Mutations at the interface of a minibinder with a serralysin C-terminal domain-containing protein

Target sequence: MTIIHGTSGNDKNDKKLIGTELADKIYGYEGNDELIGGSGNDYLVGGLGDDILTGGAGKDTFVLYYSGGGIDTLTDYTVGKDLISITSAPNRPSIDLLTLGTTKNFAPPDSYLNYNATTGALSYLTQPNHWQQIAQLPTGLDWNKVIDDINASSTPKVK

Starting binder sequence: HLSREMIIFQMKYILDTLQKYHKFLRKVEDEYLPGNPDVKNYLDKMSGNADEMEKAYIRYVKGDNKQLEVFKKYARKFLNILDKFEEKYL

Co-folded model of the target and the binder:
């Protein structure tokens, strides 16, 4: 497993972040980044900014942020194969849980997420009646399958 | 400072989030930890705290501003019990 760290700048074009044929963890940080997992089961964190994430072959996990992460494009996300993890940025617990002193990540309730199959937009309800797009997915996906991939990323395993 | 509308929104979000996770834990109980009284006790205590959160939420929406701190109190109790449950069983 290889861990690949970008910079605080735009890691794209000739500076894009490319994984190996093995399972990789790729971190873009700030800036508008391009992350390519390659083969293997990869973990792609675009970070802040509008990032372009390509999982490649294997079962990949795309990490999105509730806010401040921009709009990430998941170029080849495949329902039932890949996972989507929606979380707060590192060292920034979700605003909903800050007053309770916990950094535990919970998947949002299903009613706080929306996927538009015509546009591919995945959006999060940030305020009453205010939907903010957090990702661009492929069009024409089955919402029930998308939500299953989101919920599966936050399911703990029984000891 | 959050507006009253945003406080109500966040209280509902937190309540819905913790209730969703508690439902998931009941499925884990049924499938993997059946008949364990200690597991049942943890999950029943979480359910009781969520019930008190819901009551506080409703009262806050009706204008009792003190209920925000009551809501937070029971949310913290829920989360403390959850942490202990997960450490022991998950």
């Amino acid at each position: 497993m290889t861990i690949i760290h970008g910079t605080s700048g735009n890691d794209k074009n000739d500076k894009k972040l490319i994984g190996t044929e093995l399972a990789d963890k790729i971190y873009g940080y700030e800036g508008n980044d391009e992350l390519i997992g390659g083969s293997g089961n990869d973990y792609l964190v675009g970070g802040l900014g509008d990032d372009i994430l390509t999982g490649g072959a294997g079962k990949d996990t795309f990490v999105l942020y509730y806010s401040g992460g921009g709009i990430d494009t998941l170029t080849d996300y495949t329902v039932g194969k890949d996972l989507i993890s929606i979380t707060s940025a590192p060292n920034r617990p979700s605003i909903d849980l800050l007053t309770l002193g916990t950094t535990k990540n919970f998947a949002p309730p299903d009613s706080y997420l929306n996927y538009n199959a015509t546009t591919g937009a995945l959006s999060y309800l940030t305020q009453p009646n205010h939907w903010q797009q957090i990702a661009q997915l492929p069009t024409g996906l089955d919402w029930n399958k998308v939500i299953d991939d989101i919920n599966a990323s936050s399911t703990p395993k029984v000891k | 400072h959050l507006s009253r509308e945003m406080i109500i929104f966040q209280m509902k979000y937190i309540l819905d989030t913790l209730q969703k996770y508690h439902k998931f834990l009941r499925k884990v109980e049924d499938e993997y930890l059946p008949g364990n009284p200690d597991v049942k006790n943890y999950l029943d205590k979480m359910s009781g705290n969520a019930d008190e959160m819901e009551k506080a939420y409703i009262r806050y929406v009706k204008g009792d501003n003190k209920q925000l701190e009551v809501f937070k109190k029971y949310a913290r109790k829920f989360l403390n019990i959850l942490d202990k449950f997960e450490e022991k069983y998950l």

The target was a peptidase M10 serralysin C-terminal domain-containing protein from Nostocales, or possibly one domain of it. The site consisted largely of loops, including a hydrophobic stretch around Leu100 and Phe106 and a tail ending at Lys159, together with Tyr112 and the Tyr124–Gln127 strand. The 90-residue binder engaged it mainly through helices 1 and 3. Every residue numbered above 90 belongs to the target, and all others named here belong to the binder.

All structures and binding outcomes described here were computed rather than measured. Each variant was compared with its parent, the best design up to that point.

The p.Leu79Val mutation was predicted to be harmless but offered no gain, and it was not kept. On helix 3, Leu79 had touched target Leu100, Thr102 and Phe106. The shorter valine no longer reached Phe106, suggesting that this particular contact was dispensable.

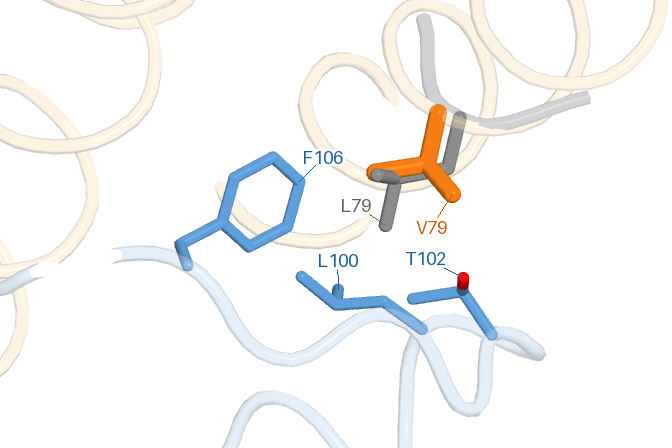
The p.Leu79Val mutation, with the old side chain in gray, the new one in orange and target Leu100, Thr102 and Phe106 in blue. Here and below, any dashes link polar atoms that lie close in one sampled model; the text counts only contacts that most of the models share.

Variant p.Phe9Tyr/p.Lys12Ile/p.Lys72Phe/p.Leu90Tyr was strongly disfavored by the calculation. Phe9 had nestled against target Tyr112 and Leu125–Pro128, where an added hydroxyl might be hard to accommodate. The variant could not be placed reliably on the target, so the cause remained uncertain.

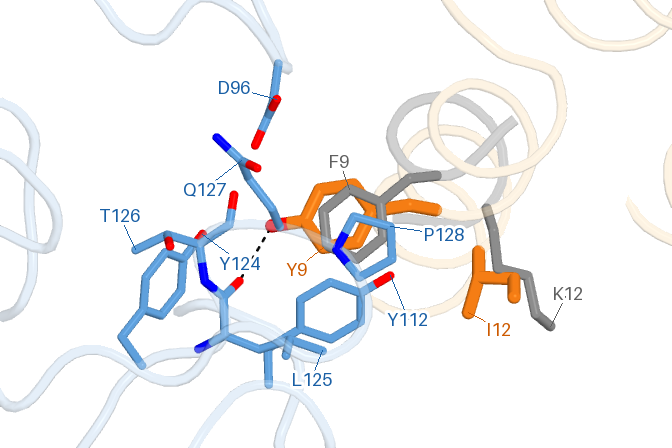
Mutations p.Phe9Tyr/p.Lys12Ile near target Tyr112 and Tyr124–Pro128.

The predicted effect of p.Glu5Tyr/p.Leu18Phe/p.Leu90Ile was neutral, and the parent was retained. Tyr5 and Phe18 met the same target residues as their predecessors, Pro128 and Phe106 respectively, while Ile90 added Lys157 to its contacts with Pro156 and Val158. The extra aromatic bulk appeared to be tolerated.

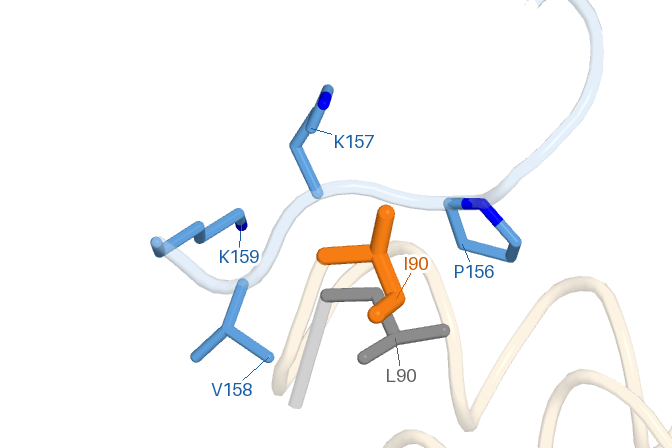
The p.Leu90Ile mutation beside target Pro156–Lys159.

Variant p.Phe9Leu/p.Leu18Ser/p.Tyr89Leu came out far behind in the prediction and yielded no trustworthy complex. It removed both the ring lying against target Tyr112 and a hydrophobic partner of target Phe106, and either loss could have mattered. Tyr89 had bonded to target Lys159 through its backbone.

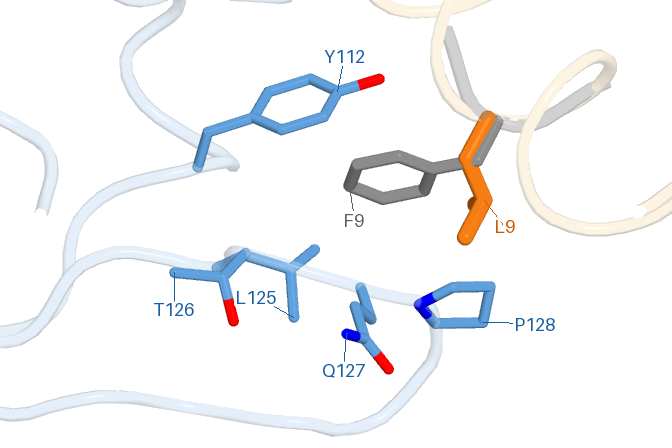
The p.Phe9Leu mutation, overlaid on the parent's pose, with target Tyr112 and Leu125–Pro128.

Variant p.Phe9Leu/p.Ile14Leu/p.Lys88Arg/p.Leu90Gly underperformed severely in silico, with no dependable binding geometry. Besides replacing the Phe9 ring, it reshaped a contact with target Leu100 and deleted the side chain that had rested on Pro156 and Val158.

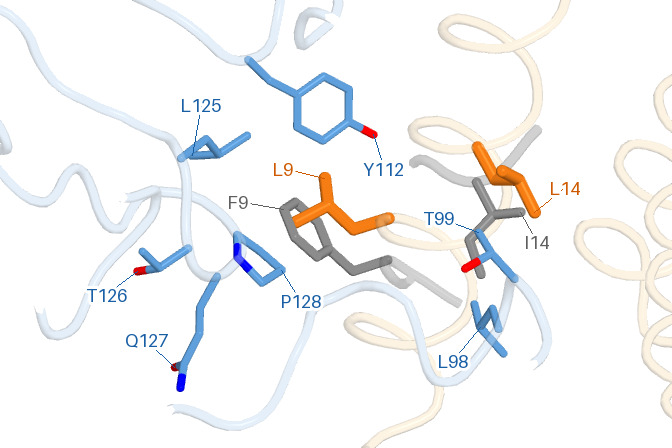
Mutations p.Phe9Leu/p.Ile14Leu with target Leu98, Thr99, Tyr112 and Leu125–Pro128.

The single mutation p.Phe24Gly was favored by the calculation and gave the new parent. Phe24 on helix 1 had covered target Thr155 and Pro156. Glycine only grazed Pro156, but binder Leu25 and Val28 now reached that proline. In this background, removing the ring may have let the target's tail settle against the helix.

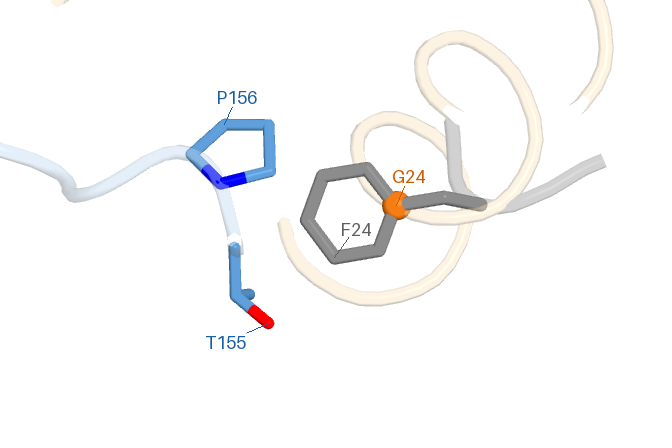
The p.Phe24Gly mutation beside target Thr155 and Pro156.

For p.Phe9Leu/p.Leu25Val/p.Tyr89Thr, the predicted effect was strongly negative, and no reliable pose emerged. Valine shortened the side chain that had just gained target Pro156. However, every variant lacking Phe9 had failed in this way, which implicated that residue although it was never changed alone.

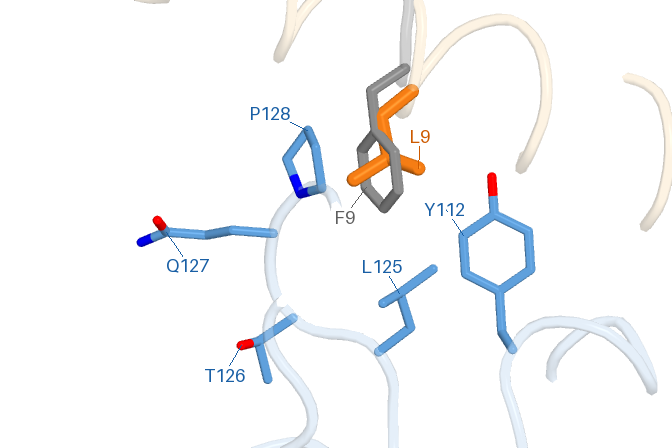
The p.Phe9Leu mutation among target Tyr112 and Leu125–Pro128.

Variant p.Asp16Met/p.Thr17Ser/p.Leu82His/p.Glu86Lys was predicted to be very harmful. Met16 lost the hydrogen bond to target Tyr112, and Ser17 traded packing against Ile95, Phe106 and Pro109 for a bond to the Ala107 backbone. On helix 3, His82 retained little of leucine's contact with target Lys104 and Phe106, and the charge reversal at position 86 abolished the salt bridge to Lys104.

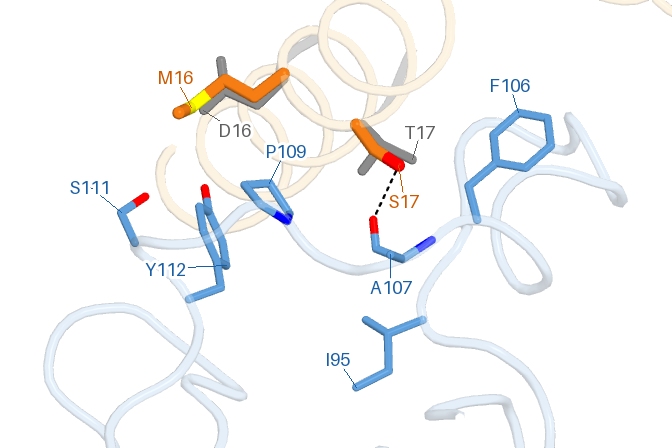
Mutations p.Asp16Met/p.Thr17Ser with target Ile95, Phe106, Ala107, Pro109 and Tyr112.

Variant p.Lys20His/p.Gly24Phe/p.Tyr32Glu came out ahead in the prediction and became the parent. His20 lay against target Pro109, giving up lysine's salt bridge to Asp110 and its hydrogen bonds to Asn151 and the Pro108 backbone. The restored Phe24 touched target Asn151 and Pro156, and Glu32 stayed against Val158. These contacts did not readily explain the gain, but the result suggested that the preference at position 24 depended on its neighbors.

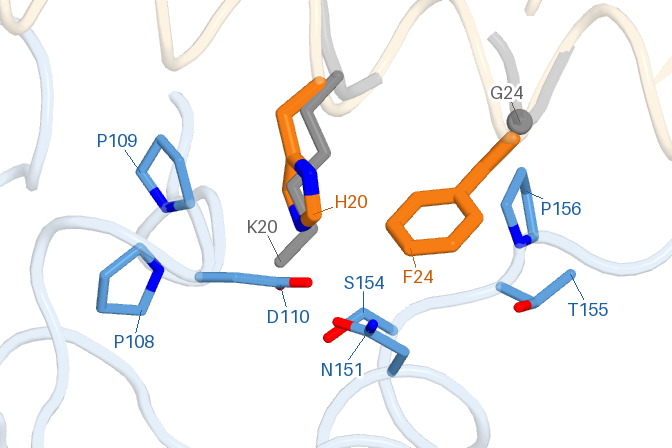
Mutations p.Lys20His/p.Gly24Phe with target Pro108–Asp110, Asn151 and Ser154–Pro156.

The calculation disfavored p.Met6Phe/p.Lys72Glu/p.Glu87Asp. Phe6 preserved the contact with target Gln127, but the other two positions disengaged. Lys72 had lain along target Leu98 and Leu100 and hydrogen-bonded to the Leu98 backbone, a donor role that a glutamate side chain cannot normally fill. Asp87 lost the backbone bond to target Lys159.

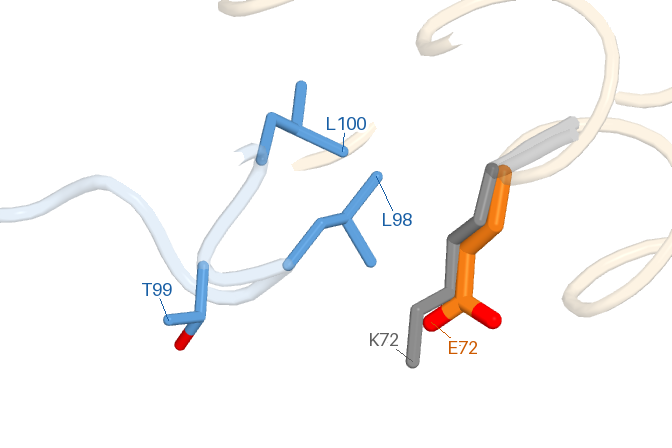
The p.Lys72Glu mutation near target Leu98–Leu100.

Variant p.Ile14Met/p.Leu79Tyr/p.Glu86Thr/p.Leu90Ser underperformed by a wide margin in silico. Thr86 touched target Lys104 without pairing with its charge, and Ser90 exchanged packing on Pro156 and Val158 for a backbone bond to Lys159. Tyr79 gained target Leu100, but positions 14, 17 and 18 all lost Ile95. The lost salt bridge and hydrophobic contacts plausibly outweighed the additions.

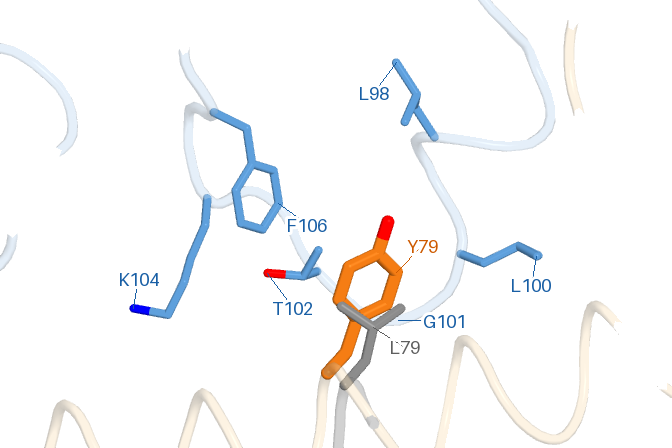
The p.Leu79Tyr mutation with target Leu100, Thr102, Lys104 and Phe106.

The predicted effect of p.Met6Ile/p.Arg76Lys/p.Glu86Trp/p.Tyr89Phe was negative. Ile6 and Phe89 maintained the earlier contacts. Lys76 lacked arginine's hydrogen bond to the target Thr99 backbone, and Trp86 replaced the Lys104 salt bridge with simple packing, making these polar losses the likelier causes.

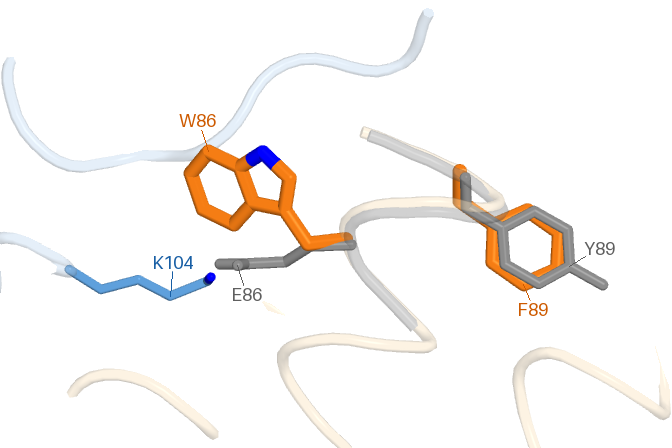
Mutations p.Glu86Trp/p.Tyr89Phe with target Lys104.

Variant p.Asp16Leu/p.Thr17Met/p.Phe24Trp/p.Leu90Met came out far behind in the prediction. Leu16 left target Tyr112 for Pro109, Met17 lost Ile95, and Trp24 shifted from Asn151 and Pro156 to Thr155. Met90 engaged more of the target's tail, but this apparently could not offset the disruption along helix 1.

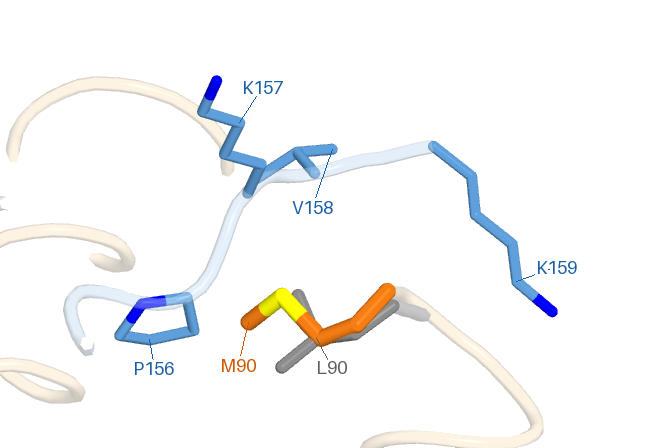
The p.Leu90Met mutation beside target Pro156–Lys159.

Variant p.Gln10Leu/p.Tyr13Arg/p.Tyr21Asn/p.Glu87Lys outperformed the parent in silico and replaced it. Arg13 kept tyrosine's contacts with target Tyr112 and Tyr124, including the hydrogen bond to Tyr124, and added a bond to the Leu125 backbone. Asn21 gave up target Pro156 but stayed on Phe106 and bonded to the Ala107 backbone. Leu10 rested against target Leu98, and Lys87 preserved the backbone bond to Lys159. Pairing with exposed target backbone may have driven the gain, although no mutation was tested separately.

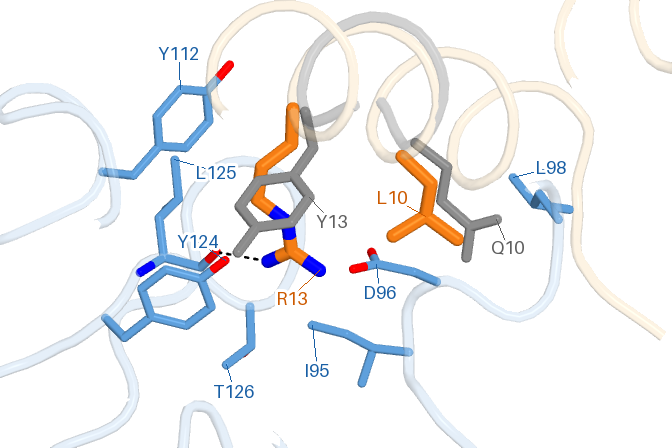
Mutations p.Gln10Leu/p.Tyr13Arg with target Leu98, Tyr112, Tyr124 and Leu125.

Variant p.His20Asn/p.Glu32Tyr/p.Leu82Val was predicted to be harmful. Asn20 retained target Pro109 but lost Ala107 and the hydrogen bond that histidine made to Asn151 in this parent. Tyr32 lacked glutamate's bond to the target Val158 backbone, and the shorter Val82 scarcely reached Lys104 and Phe106. Binder Asn21 also lost its bond to Ala107.

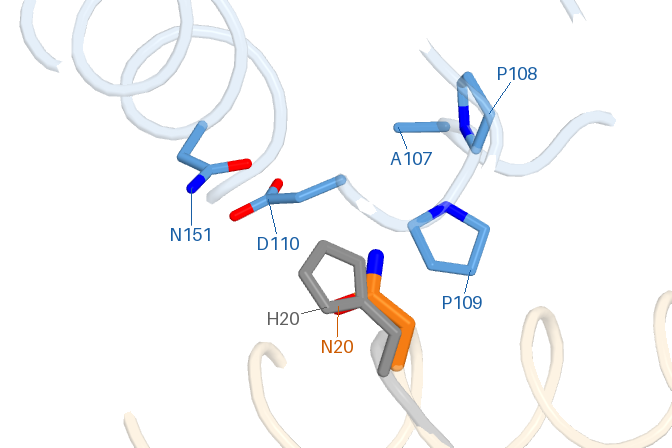
The p.His20Asn mutation with target Ala107–Asp110 and Asn151.

The p.Leu33Phe mutation came out about level in the prediction and was not kept. Either side chain at this loop position contacted target Val158, so the larger ring seemed to add little. The backbone bond between binder Tyr89 and target Lys159 disappeared without an evident net cost.

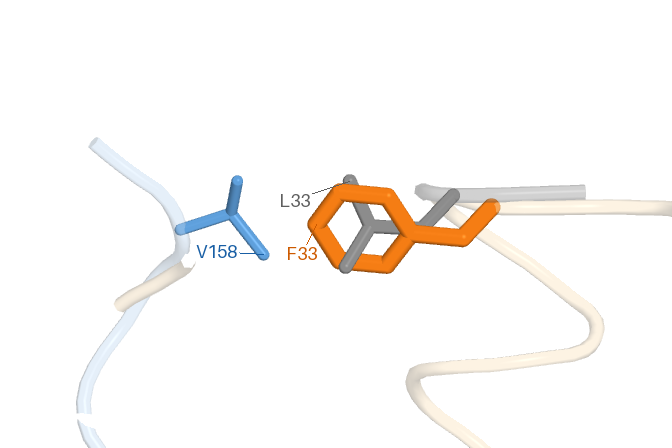
The p.Leu33Phe mutation beside target Val158.

The best design carried p.Gln10Leu/p.Tyr13Arg/p.Lys20His/p.Tyr21Asn/p.Tyr32Glu/p.Glu87Lys, with position 24 back at phenylalanine. It came out far ahead of the starting binder in the prediction, and its interface was modelled with confidence.

Best binder sequence: HLSREMIIFLMKRILDTLQHNHKFLRKVEDEELPGNPDVKNYLDKMSGNADEMEKAYIRYVKGDNKQLEVFKKYARKFLNILDKFEKKYL

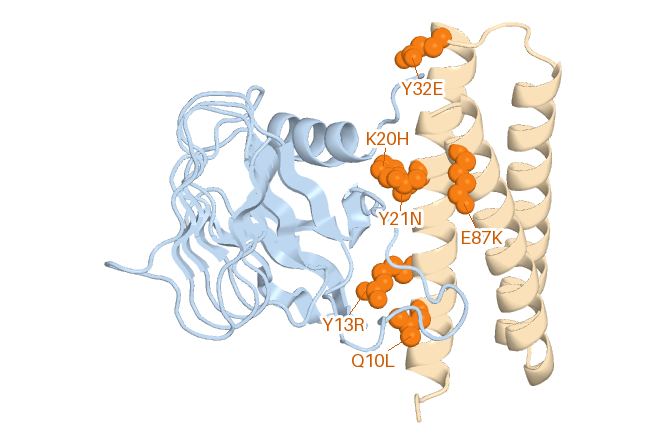
The whole complex, with the target in pale blue, the binder in pale orange and side chains that differ from the start as orange spheres.

Overall, the predictions favored hydrophobic packing supported by hydrogen bonds to the target backbone, though most evidence came from combined mutations. On helix 1, they favored phenylalanine at position 9 against target Tyr112 and the adjoining strand, a long hydrogen-bond donor such as arginine at 13, aspartate at 16 for Tyr112 and threonine at 17 against Phe106 and Pro109. His20 and Asn21 suited the target loop around Ala107, while Leu10 and, from helix 3, Lys72 met Leu98. Further along helix 3, leucine at 82 and an acid at 86 complemented target Phe106 and Lys104. The target's tail was held by Glu32 and hydrophobic side chains at 25, 28, 33 and 90.

Aromatic replacements at 5, 18 and 33 brought no predicted benefit, and the preference at 24 appeared to depend on context. The calculations disfavored combinations that replaced Phe9, made position 16 hydrophobic, reversed the charge at 72, withdrew the packing at 82 or removed the acid facing target Lys104.